The target is a DUF4183 domain-containing protein from Bacillales; the label DUF marks a protein family whose function is unknown. The chain shown may be one domain of a longer protein.

Target sequence: MPIIHRYFYIVTADLDLTNGVTLPATLFWNDNADNITEFTLFSPNGYVNLYINAVMQEGGIYTITPAALTIVPYNATLYRGTPIIIESLGFMTN

The binder is an antibody Fv, a VH paired with a VL. Residues are numbered sequentially along each chain, not by an antibody scheme.

Starting design: VH: EVQLVESGGGLVQPGGSLRLSCAASGFTVRNLYVHWVRQAPGKGLEWVASIIPIADDTSYADSVKGRFTISADTSKNTAYLQMNSLRAEDTAVYYCARDYGDYFDYWGQGTLVTVSS VL: DIQMTQSPSSLSASVGDRVTITCRASQSISNYVAWYQQKPGKAPKLLIYSSSNLQSGVPSRFSGSRSGTDFTLTISSLQPEDFATYYCQQFYSGTSTFGQGTKVEIK

Structure prediction before any mutation:
């Protein structure tokens, strides 16, 4: 049975990605609109999807820990208002 | 090119205060964690404090809580460590380091703080 | 707090030897471990991140592995320039701690 957690952040000021950026979990809220203190991750028995402006991102452009999402250096800017969504999926067996 | 340069170390008496600076170039201090790590002479590495200005998030080791304050001036791309009520056991080389998610990939050269009568 | 228990505290080895250094985490921390090399008078240098990934520019004789809460740094064929102190570091849930360090001396 899959367990799915979703976390949401809206970029509050333009983010220059040229040298990378770390977004702590405390910037995000969950589906109940509650602020969170950490991401729930299920690795190795699960995985994460990252969506930037509703576009799924390849796994090589970011890393994630329970504390933070880090986006690697990239020649782009995330403009204010850009939605960032993290989807953490786990699998439980009974 | 990423660089971190510490400054502000020196000799100070017990109970005194000192402010360390970590000037960064090649990345935006606002966007990433910057850490202070210290190493007493002949000893191992000890994590001291961290800041990530985008989230206004700071953390401290128990050994320095209430005495040390980490801060940043994003307009100068610089992090600071304000050290108050210094003790002999705070004597160490203080490094600043950039945290790139789950490791420290760039470190400064270190600045020596000596707390002695 | 998550403790990283590093062993041995020191070792002596000859050029060409296989060297193994171990860290044990006090709880499950997934693969969030990095390894650093520090030479006297210098800042630490990153070798391995995410327990097994080799940092760019680091010689391939260095490798990292994980088994449960045990993490291992291996130097497959020790070279004279590998004389240094090695540290593990955990980075789980926004805190960080270092192992006590392992001094590697060339016989």
């Amino acid at each position: 049975m899959p367990i799915i957690h979703r976390y949401f952040y809206i970029v509050t000021a333009d983010l220059d990605l040229t040298n990378g950026v770390t977004l702590p979990a405390t910037l995000f809220w969950n589906d109940n609109a509650d602020n969170i203190t950490e991401f729930t991750l299920f690795s190795p028995n699960g995985y994460v999807n990252l969506y930037i402006n509703a576009v799924m991102q390849e796994g090589g452009i970011y890393t994630i820990t329970p504390a933070a999402l880090t986006i690697v250096p990239y020649n782009a800017t995330l403009y204010r208002g850009t939605p960032i969504i993290i989807e953490s999926l786990g699998f439980m067996t009974n | 090119e990423v660089q971190l340069v510490e400054s502000g170390g020196g000799l100070v008496q017990p109970g005194g205060s000192l402010r360390l600076s970590c000037a960064a170039s090649g990345f935006t201090v606002r966007n990433l964690y910057v850490h202070w790590v210290r190493q007493a002479p002949g000893k191992g590495l000890e994590w001291v404090a961290s800041i990530i200005p985008i989230a206004d998030d700071t953390s401290y080791a128990d050994s320095v809580k209430g005495r040390f304050t980490i801060s940043a001036d994003t307009s100068k791309n610089t992090a600071y460590l304000q050290m108050n009520s210094l003790r002999a056991e705070d004597t160490a080389v203080y490094y600043c380091a950039r945290d790139y998610g789950d490791y420290f990939d760039y470190w400064g050269q270190g600045t020596l703080v000596t707390v002695s009568s | 707090d998550i403790q990283m228990t590093q062993s041995p505290s020191s070792l002596s080895a000859s050029v060409g030897d296989r060297v193994t250094i171990t860290c044990r985490a006090s709880q499950s921390i997934s693969n969030y471990v990095a390894w650093y090399q520090q030479k006297p008078g210098k800042a630490p240098k990153l070798l391995i991140y995410s327990s097994s990934n080799l940092q760019s520019g680091v010689p391939s004789r260095f490798s990292g592995s994980r088994s449960g809460t045990d993490f291992t740094l291996t130097i497959s064929s020790l070279q004279p320039e590998d004389f240094a102190t090695y540290y593990c570091q955990q980075f789980y849930s926004g805190t960080s701690t270092f192992g006590q360090g392992t001094k590697v001396e060339i016989k």

All structures and binding effects described here were predicted by computer; none was measured in a laboratory.

The target site was built mainly from strands, V21 to P24 and T63 to T65 along with A68, T70 and I71. Loops added L15, D16, N19, G20, P66, A67, V72 and P73, and a short helix offered T26 and L27. Its surface was mostly nonpolar or uncharged, with D16 the one charged residue.

In the starting model, VH did most of the work. In CDR-H1, G26 made a backbone H-bond to target N19, and F27 lay against the same residue. The N31 side chain H-bonded to the backbone of D16, while its own backbone paired with that of T22. L32 covered V21 and T22, and Y33 covered T22 and P24. In CDR-H2, I52 sat over T22 and P24, and A55 over P24 and L27. In CDR-H3, Y100 rested on V72 and P73. VL added Y32 (CDR-L1), H-bonded to the backbone of I64 and set against T65 and P66, and Y92 (CDR-L3), set against P66.

## Variant 1: VH F27->K + N31->K + I52->F + Y100->F

Owing to these four mutations, the complex was predicted to weaken, and the starting design stayed the incumbent. F27 had covered N19, N31 had held D16 and T22, I52 had covered T22 and P24, and Y100 had met V72 and P73. No dependable pose emerged for the variant, so its new contacts could not be read. Two lysines probably suited these snug positions poorly, but the variant could not separate their effect from that of the two phenylalanines.

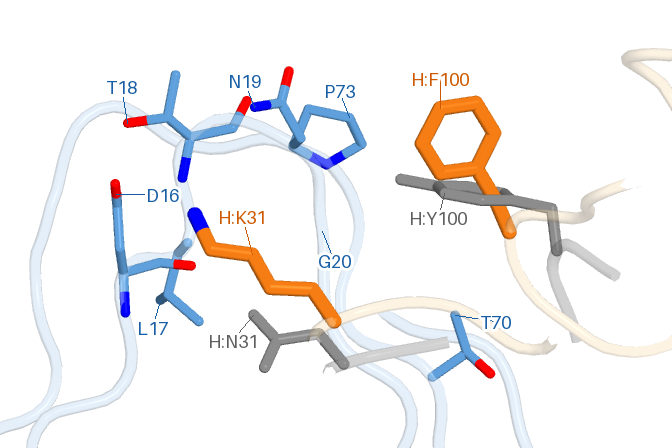
VH Y100->F and N31->K, variant laid onto the earlier design's pose, near target D16, N19, G20, T70 and P73; old side chains are gray, new ones orange and target residues blue. Dashes in these pictures mark polar contacts in a single prediction; a bond that most other predictions lack is treated as absent in the text.

## Variant 2: VH Y33->L + VL Y32->H

Think of this pair as a predicted downgrade to binding; the incumbent stayed. VH Y33 had covered T22 and P24 on the target, while VL Y32 had H-bonded to the backbone of I64 and lain against T65 and P66. Both mutations removed a large phenol ring, which may have cost contact area on each side of the interface. The variant's pose was too uncertain to show what replaced it, or which chain mattered more.

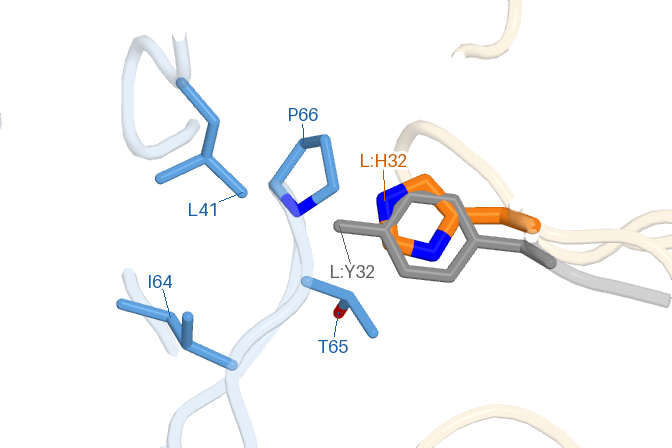
VL Y32->H beside target L41, I64, T65 and P66.

## Variant 3: VH L32->I

The predicted binding call for L32->I against the target was a loss, and the incumbent stayed. This was a single mutation, so the result belonged to position 32 alone. L32, in CDR-H1, had packed against V21 and T22. Isoleucine is equally greasy and has the same number of atoms, but it branches closer to the backbone. That difference in shape was the likely problem, though without a trustworthy pose the contacts could not confirm it.

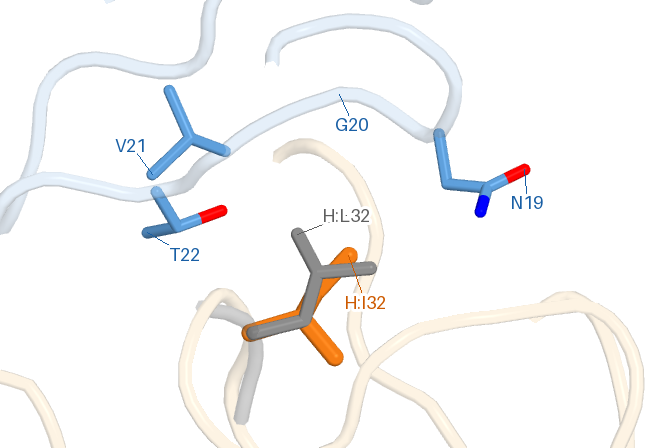
VH L32->I beside target N19, G20, V21 and T22.

## Variant 4: VH F27->Y + Y33->H + I54->L + VL G94->R

Owing to these four mutations, the complex was predicted to stay about as strong as before, and the incumbent was kept. Y27 still covered N19, as F27 had. H33 kept only a loose touch on T22 where Y33 had covered T22 and P24. L54 stayed as loosely placed as I54, and VL R94 settled onto A67, which G94 had only grazed. Elsewhere, VH D57 gained P24 and an H-bond to T26, while G26 lost its backbone H-bond to N19. These gains and losses may have offset one another.

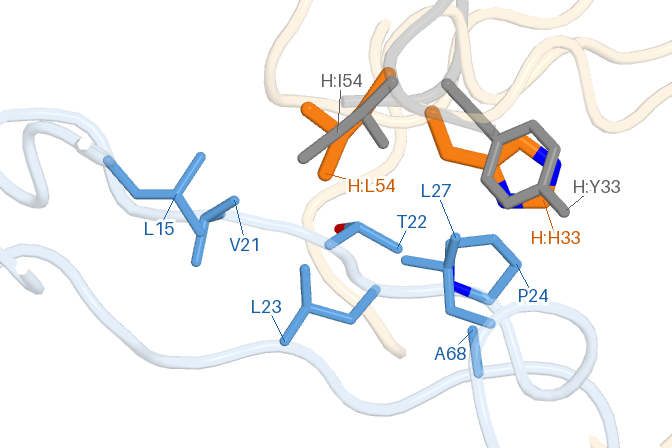
VH I54->L and Y33->H near target L15, V21, T22, L23, P24, L27 and A68.

## Variant 5: VH R30->S + I52->E + Y100->V + VL Y92->D

Think of this set as a predicted downgrade to binding; the incumbent stayed. R30 had only grazed L15, but the other three had real contacts: I52 with T22 and P24, Y100 with V72 and P73, and VL Y92 with P66. Placing acids at two greasy contacts and shrinking a third probably hurt. The model offered no reliable pose, and the shares of blame stayed unknown.

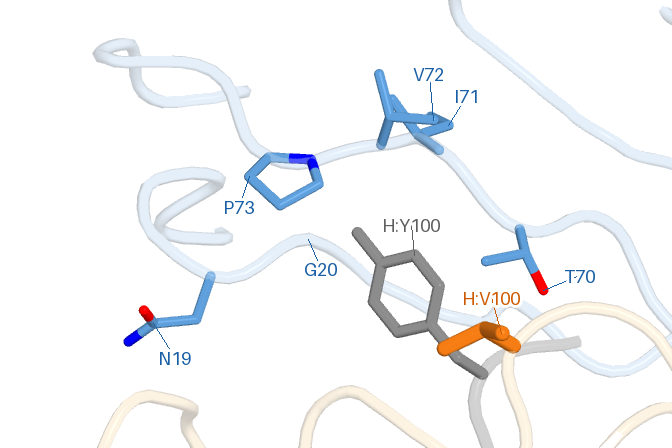
VH Y100->V beside target N19, G20, T70, I71, V72 and P73.

## Variant 6: VH Y100->D

The predicted binding call for Y100->D against the target was a loss, and the incumbent stayed. Here position 100, in CDR-H3, was tested alone. Its tyrosine had rested on V72 and P73, both nonpolar. Aspartate is small and charged, with no ring to cover them, which likely explains the loss. The new side chain could not be placed with confidence.

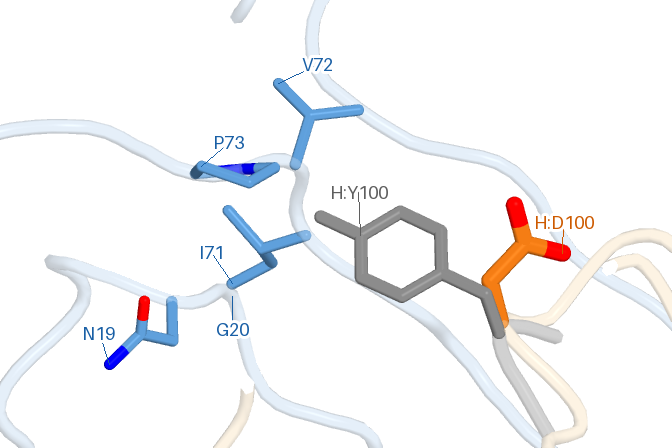
VH Y100->D beside target N19, G20, I71, V72 and P73.

## Variant 7: VL Y92->R

Owing to Y92->R, the complex was predicted to weaken; the incumbent stayed. This isolated position 92 in CDR-L3, where tyrosine had lain against P66. Arginine is long enough to reach, but it brings a positive charge and no aromatic ring, probably a poor trade against a proline. No firm pose was available to show where it went.

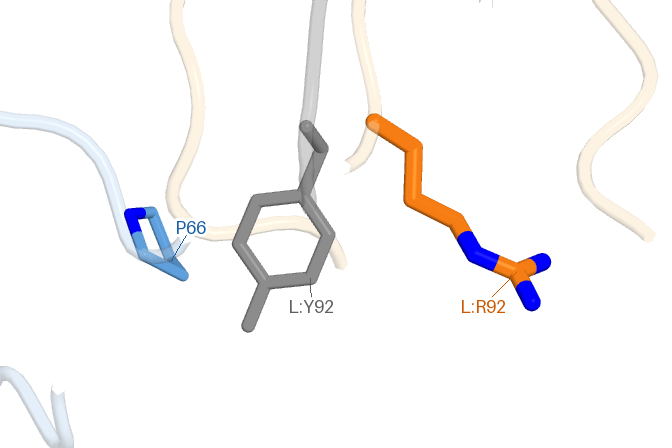
VL Y92->R, variant laid onto the earlier design's pose, beside target P66.

## Variant 8: VH I52->N + Y100->K

Think of this pair as neutral for predicted binding; the incumbent was kept. N52 took up an H-bond to the backbone of T22 and still covered P24, replacing the greasy contact I52 had made with both residues. K100 was left with loose touches on N19, T70 and P73, where Y100 had packed on V72 and P73. Nearby, I54 gained L23 and L27, and D57 gained P24. Those additions may have made up for the weaker hold at position 100.

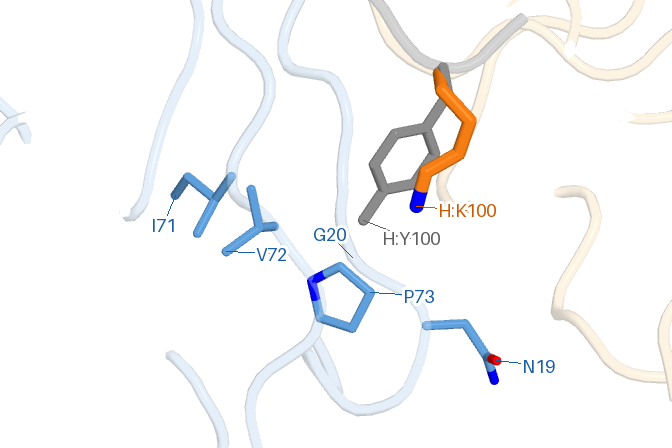
VH Y100->K beside target N19, G20, I71, V72 and P73.

## Variant 9: VH Y33->I

The predicted binding call for Y33->I against the target was a loss, and the incumbent stayed. Tested alone, this CDR-H1 position had used its tyrosine to cover T22 and P24. Isoleucine is nonpolar but smaller, and it has no ring to set against the proline, a likely reason for the drop. The contacts themselves were not resolved.

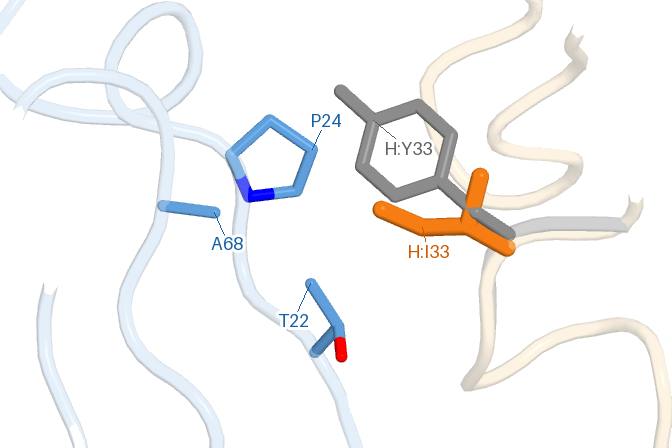
VH Y33->I, variant laid onto the earlier design's pose, beside target T22, P24 and A68.

## Variant 10: VH Y100->V + VL Y92->I

Owing to these two mutations, the complex was predicted to weaken, and the incumbent stayed. VH Y100 had packed on V72 and P73, and VL Y92 on P66. Both replacements were greasy but lacked a ring, so nonpolar character alone was apparently not enough to keep the binding. The pose was unreliable, and the pair did not show which loss weighed more.

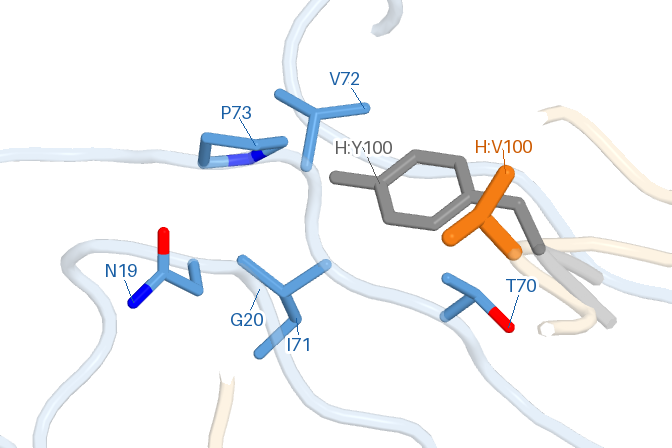
VH Y100->V beside target N19, G20, T70, I71, V72 and P73.

## Variant 11: VH Y100->F

Think of Y100->F as a predicted upgrade to binding; this variant became the incumbent. The mutation stood alone, so the gain was its own. Y100 had rested on V72 and P73; F100 kept both and added G20 and T70. Dropping the hydroxyl while keeping the ring probably suited this largely nonpolar patch. The same mutation had been part of the first variant, whose loss therefore came from its companions or from the combination.

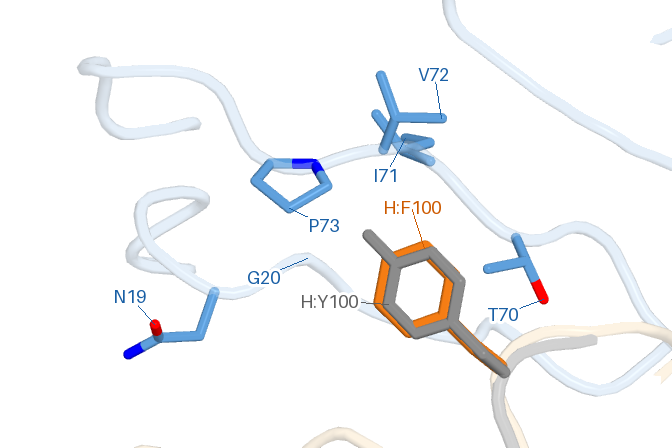
VH Y100->F beside target N19, G20, T70, I71, V72 and P73.

## Variant 12: VH Y33->E + F100->W

The predicted binding call for this pair against the target was a large loss, and the incumbent stayed. Y33 had covered T22 and P24, and F100 had covered G20, T70, V72 and P73. Glutamate put a charge where a ring had met proline, and tryptophan may have been too bulky for its spot. With no dependable pose and both positions changed, neither could be singled out.

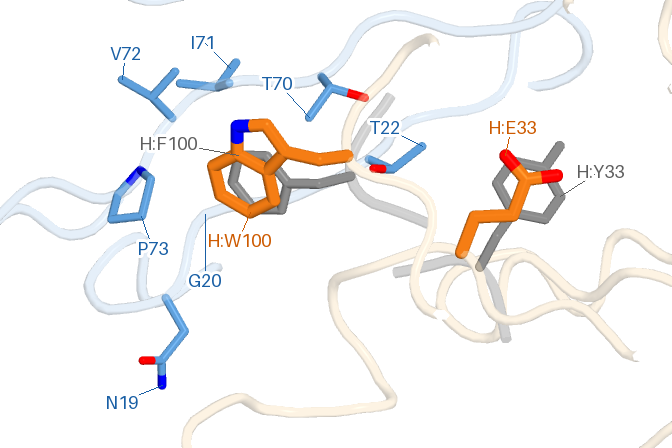
VH F100->W and Y33->E near target N19, G20, T22, T70, I71, V72 and P73.

## Variant 13: VH D57->E + D99->L

Owing to these two mutations, the complex was predicted to strengthen, and the variant became the incumbent. In CDR-H2, D57 had only grazed P24 and T26, whereas E57 formed an H-bond to T26. Glutamate's extra length likely helped it reach. In CDR-H3, neither D99 nor L99 held a steady target contact, so any contribution from that change was not visible. VL F91 gained A67, but Y33 lost P24, I52 lost T22 and F100 lost G20, so the contacts explained the gain only in part.

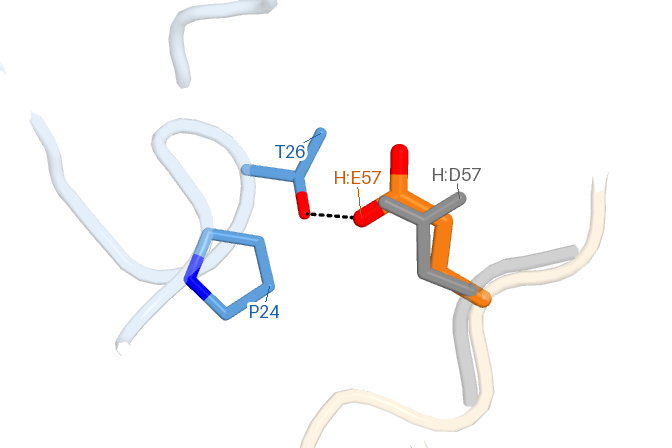
VH D57->E beside target P24 and T26.

## Variant 14: VH N31->V + E57->Q

Think of this pair as a predicted downgrade to binding; the incumbent stayed. V31 kept V21 and the backbone pairing with T22 but gave up the side-chain H-bond to the backbone of D16, since valine has no polar group to make one. Q57 kept the H-bond to T26. I52 regained T22, I54 exchanged L15 for L27, and F100 regained G20, while F27 lost N19 and VL Y32 lost P66. The missing H-bond at D16 was a plausible cause, not a proven one.

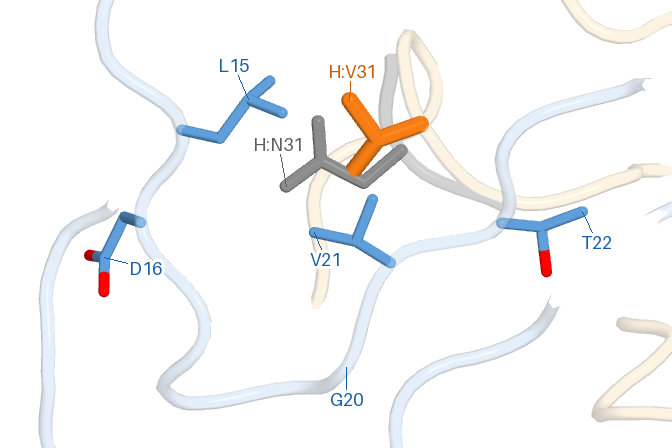
VH N31->V beside target L15, D16, G20, V21 and T22.

## Variant 15: VH T28->S + I54->L

The predicted binding call for this pair against the target was a gain, and the variant became the incumbent. T28 had grazed N19, and S28 held nothing steady. I54, in CDR-H2, had packed on L15; L54 covered L15, L23 and L27. Leucine's more flexible side chain may have helped it meet these three leucines. L32 also gained G20, Y33 regained P24 and I52 regained T22. The contacts pointed to position 54, but T28->S was never separated from it.

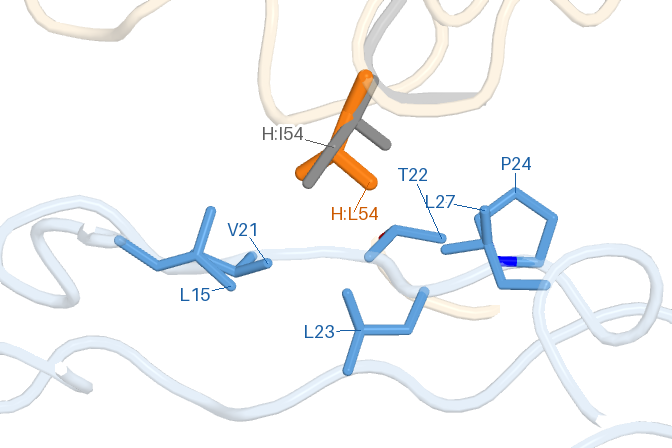
VH I54->L beside target L15, V21, T22, L23, P24 and L27.

## Variant 16: VH L32->S + E57->Q

Owing to these two mutations, the complex was predicted to weaken greatly, and the incumbent stayed. L32 had covered G20 and V21, while S32 only brushed T22. E57 had packed on P24 and H-bonded to T26; Q57 kept just the H-bond. Y33 lost P24, I52 lost T22 and L54 lost L23. Swapping leucine for small, polar serine probably left the greasy patch around V21 exposed, though Q57 may have added to the damage.

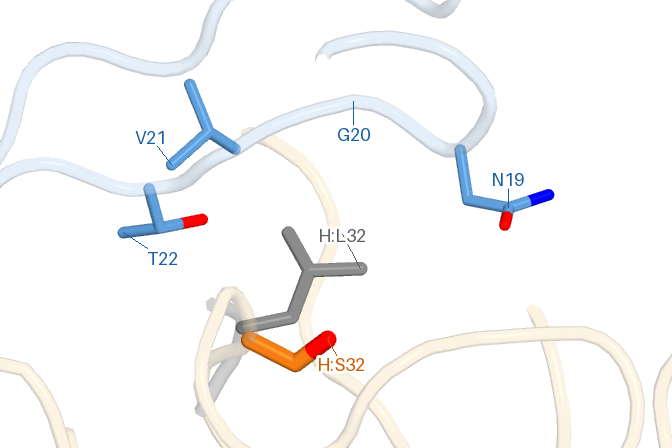
VH L32->S beside target N19, G20, V21 and T22.

## Variant 17: VH F27->K + R98->Y + VL Y92->P + S93->F

Think of this set as a large predicted downgrade to binding; the incumbent stayed. F27 had covered N19, R98 had grazed it, VL Y92 had covered P66, and VL S93 had H-bonded to E38 on the target. Phenylalanine cannot offer a side-chain H-bond, and proline lacks the ring of Y92, so both VL contacts were probably lost. The pose was not reliable enough to check this or to divide the loss among the four.

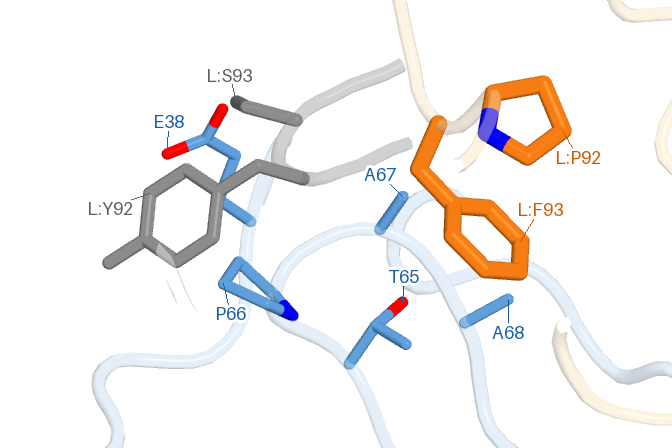
VL S93->F and Y92->P, variant laid onto the earlier design's pose, near target E38, T65, P66, A67 and A68.

## Variant 18: VH N31->M + D102->L + VL F91->L + G94->V

The predicted binding call for this set against the target was a gain, and the variant became the incumbent. By this stage N31 had only V21 and the backbone pairing with T22; M31 kept both and added L15. In CDR-H3, D102 had grazed T65, while L102 packed on T63. VL L91 and V94 made only loose touches, much as before. L32 lost G20, and L54 lost L15 and L23. More nonpolar surface at 31 and 102 probably helped, but the four mutations were not tested apart.

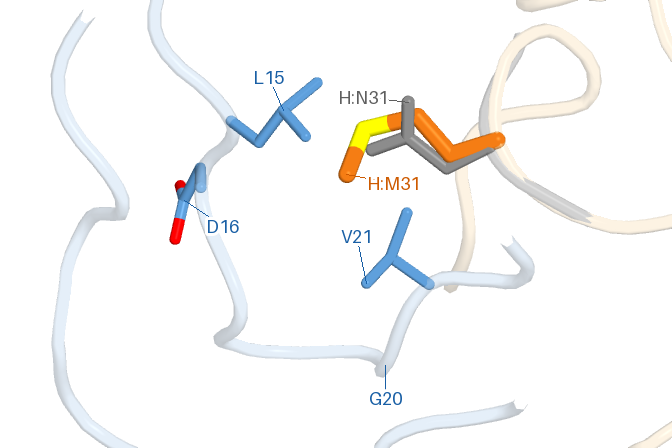
VH N31->M beside target L15, D16, G20 and V21.

## The final design

The last incumbent was the best overall, predicted to bind far better than the start, with a confidently modelled interface. It carried VH T28->S, N31->M, I54->L, D57->E, D99->L, Y100->F and D102->L, plus VL F91->L and G94->V.

Final design: VH: EVQLVESGGGLVQPGGSLRLSCAASGFSVRMLYVHWVRQAPGKGLEWVASIIPLADETSYADSVKGRFTISADTSKNTAYLQMNSLRAEDTAVYYCARLFGLYFDYWGQGTLVTVSS VL: DIQMTQSPSSLSASVGDRVTITCRASQSISNYVAWYQQKPGKAPKLLIYSSSNLQSGVPSRFSGSRSGTDFTLTISSLQPEDFATYYCQQLYSVTSTFGQGTKVEIK

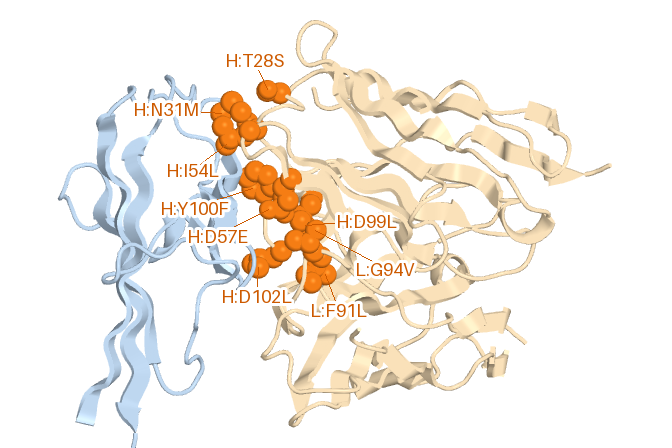
The whole final complex, with the target pale blue, the binder pale orange and the side chains that differ from the start shown as orange spheres.

## What this target wants from a binder

The predictions favored a greasy, ring-bearing VH surface with a few well-placed polar contacts. At VH 100, against T70, V72 and P73, phenylalanine was the clear choice: it beat tyrosine alone, and aspartate alone was a loss. Valine and tryptophan appeared only in losing combinations, and lysine in a neutral one.

VH 32 needed leucine over V21; even isoleucine was a loss, and serine sat in a much worse pair. VH 33 favored tyrosine over T22 and P24. Isoleucine alone lost, while histidine was tolerated within a neutral set. VL 92 favored tyrosine on P66, since arginine alone lost and every other replacement came in a losing group. VL Y32 probably deserved keeping for its H-bond to the backbone of I64.

Other lessons were less certain because the mutations came together. Glutamate at VH 57 reached T26, leucine at VH 54 could cover the target's leucines, methionine at VH 31 added L15, and leucine at VH 102 added T63. At VH 52, isoleucine was retained, although asparagine was tolerated in a neutral pair. What the predictions most consistently advised against was placing charge or small side chains where the binder covers V21, P24, P66, V72 and P73.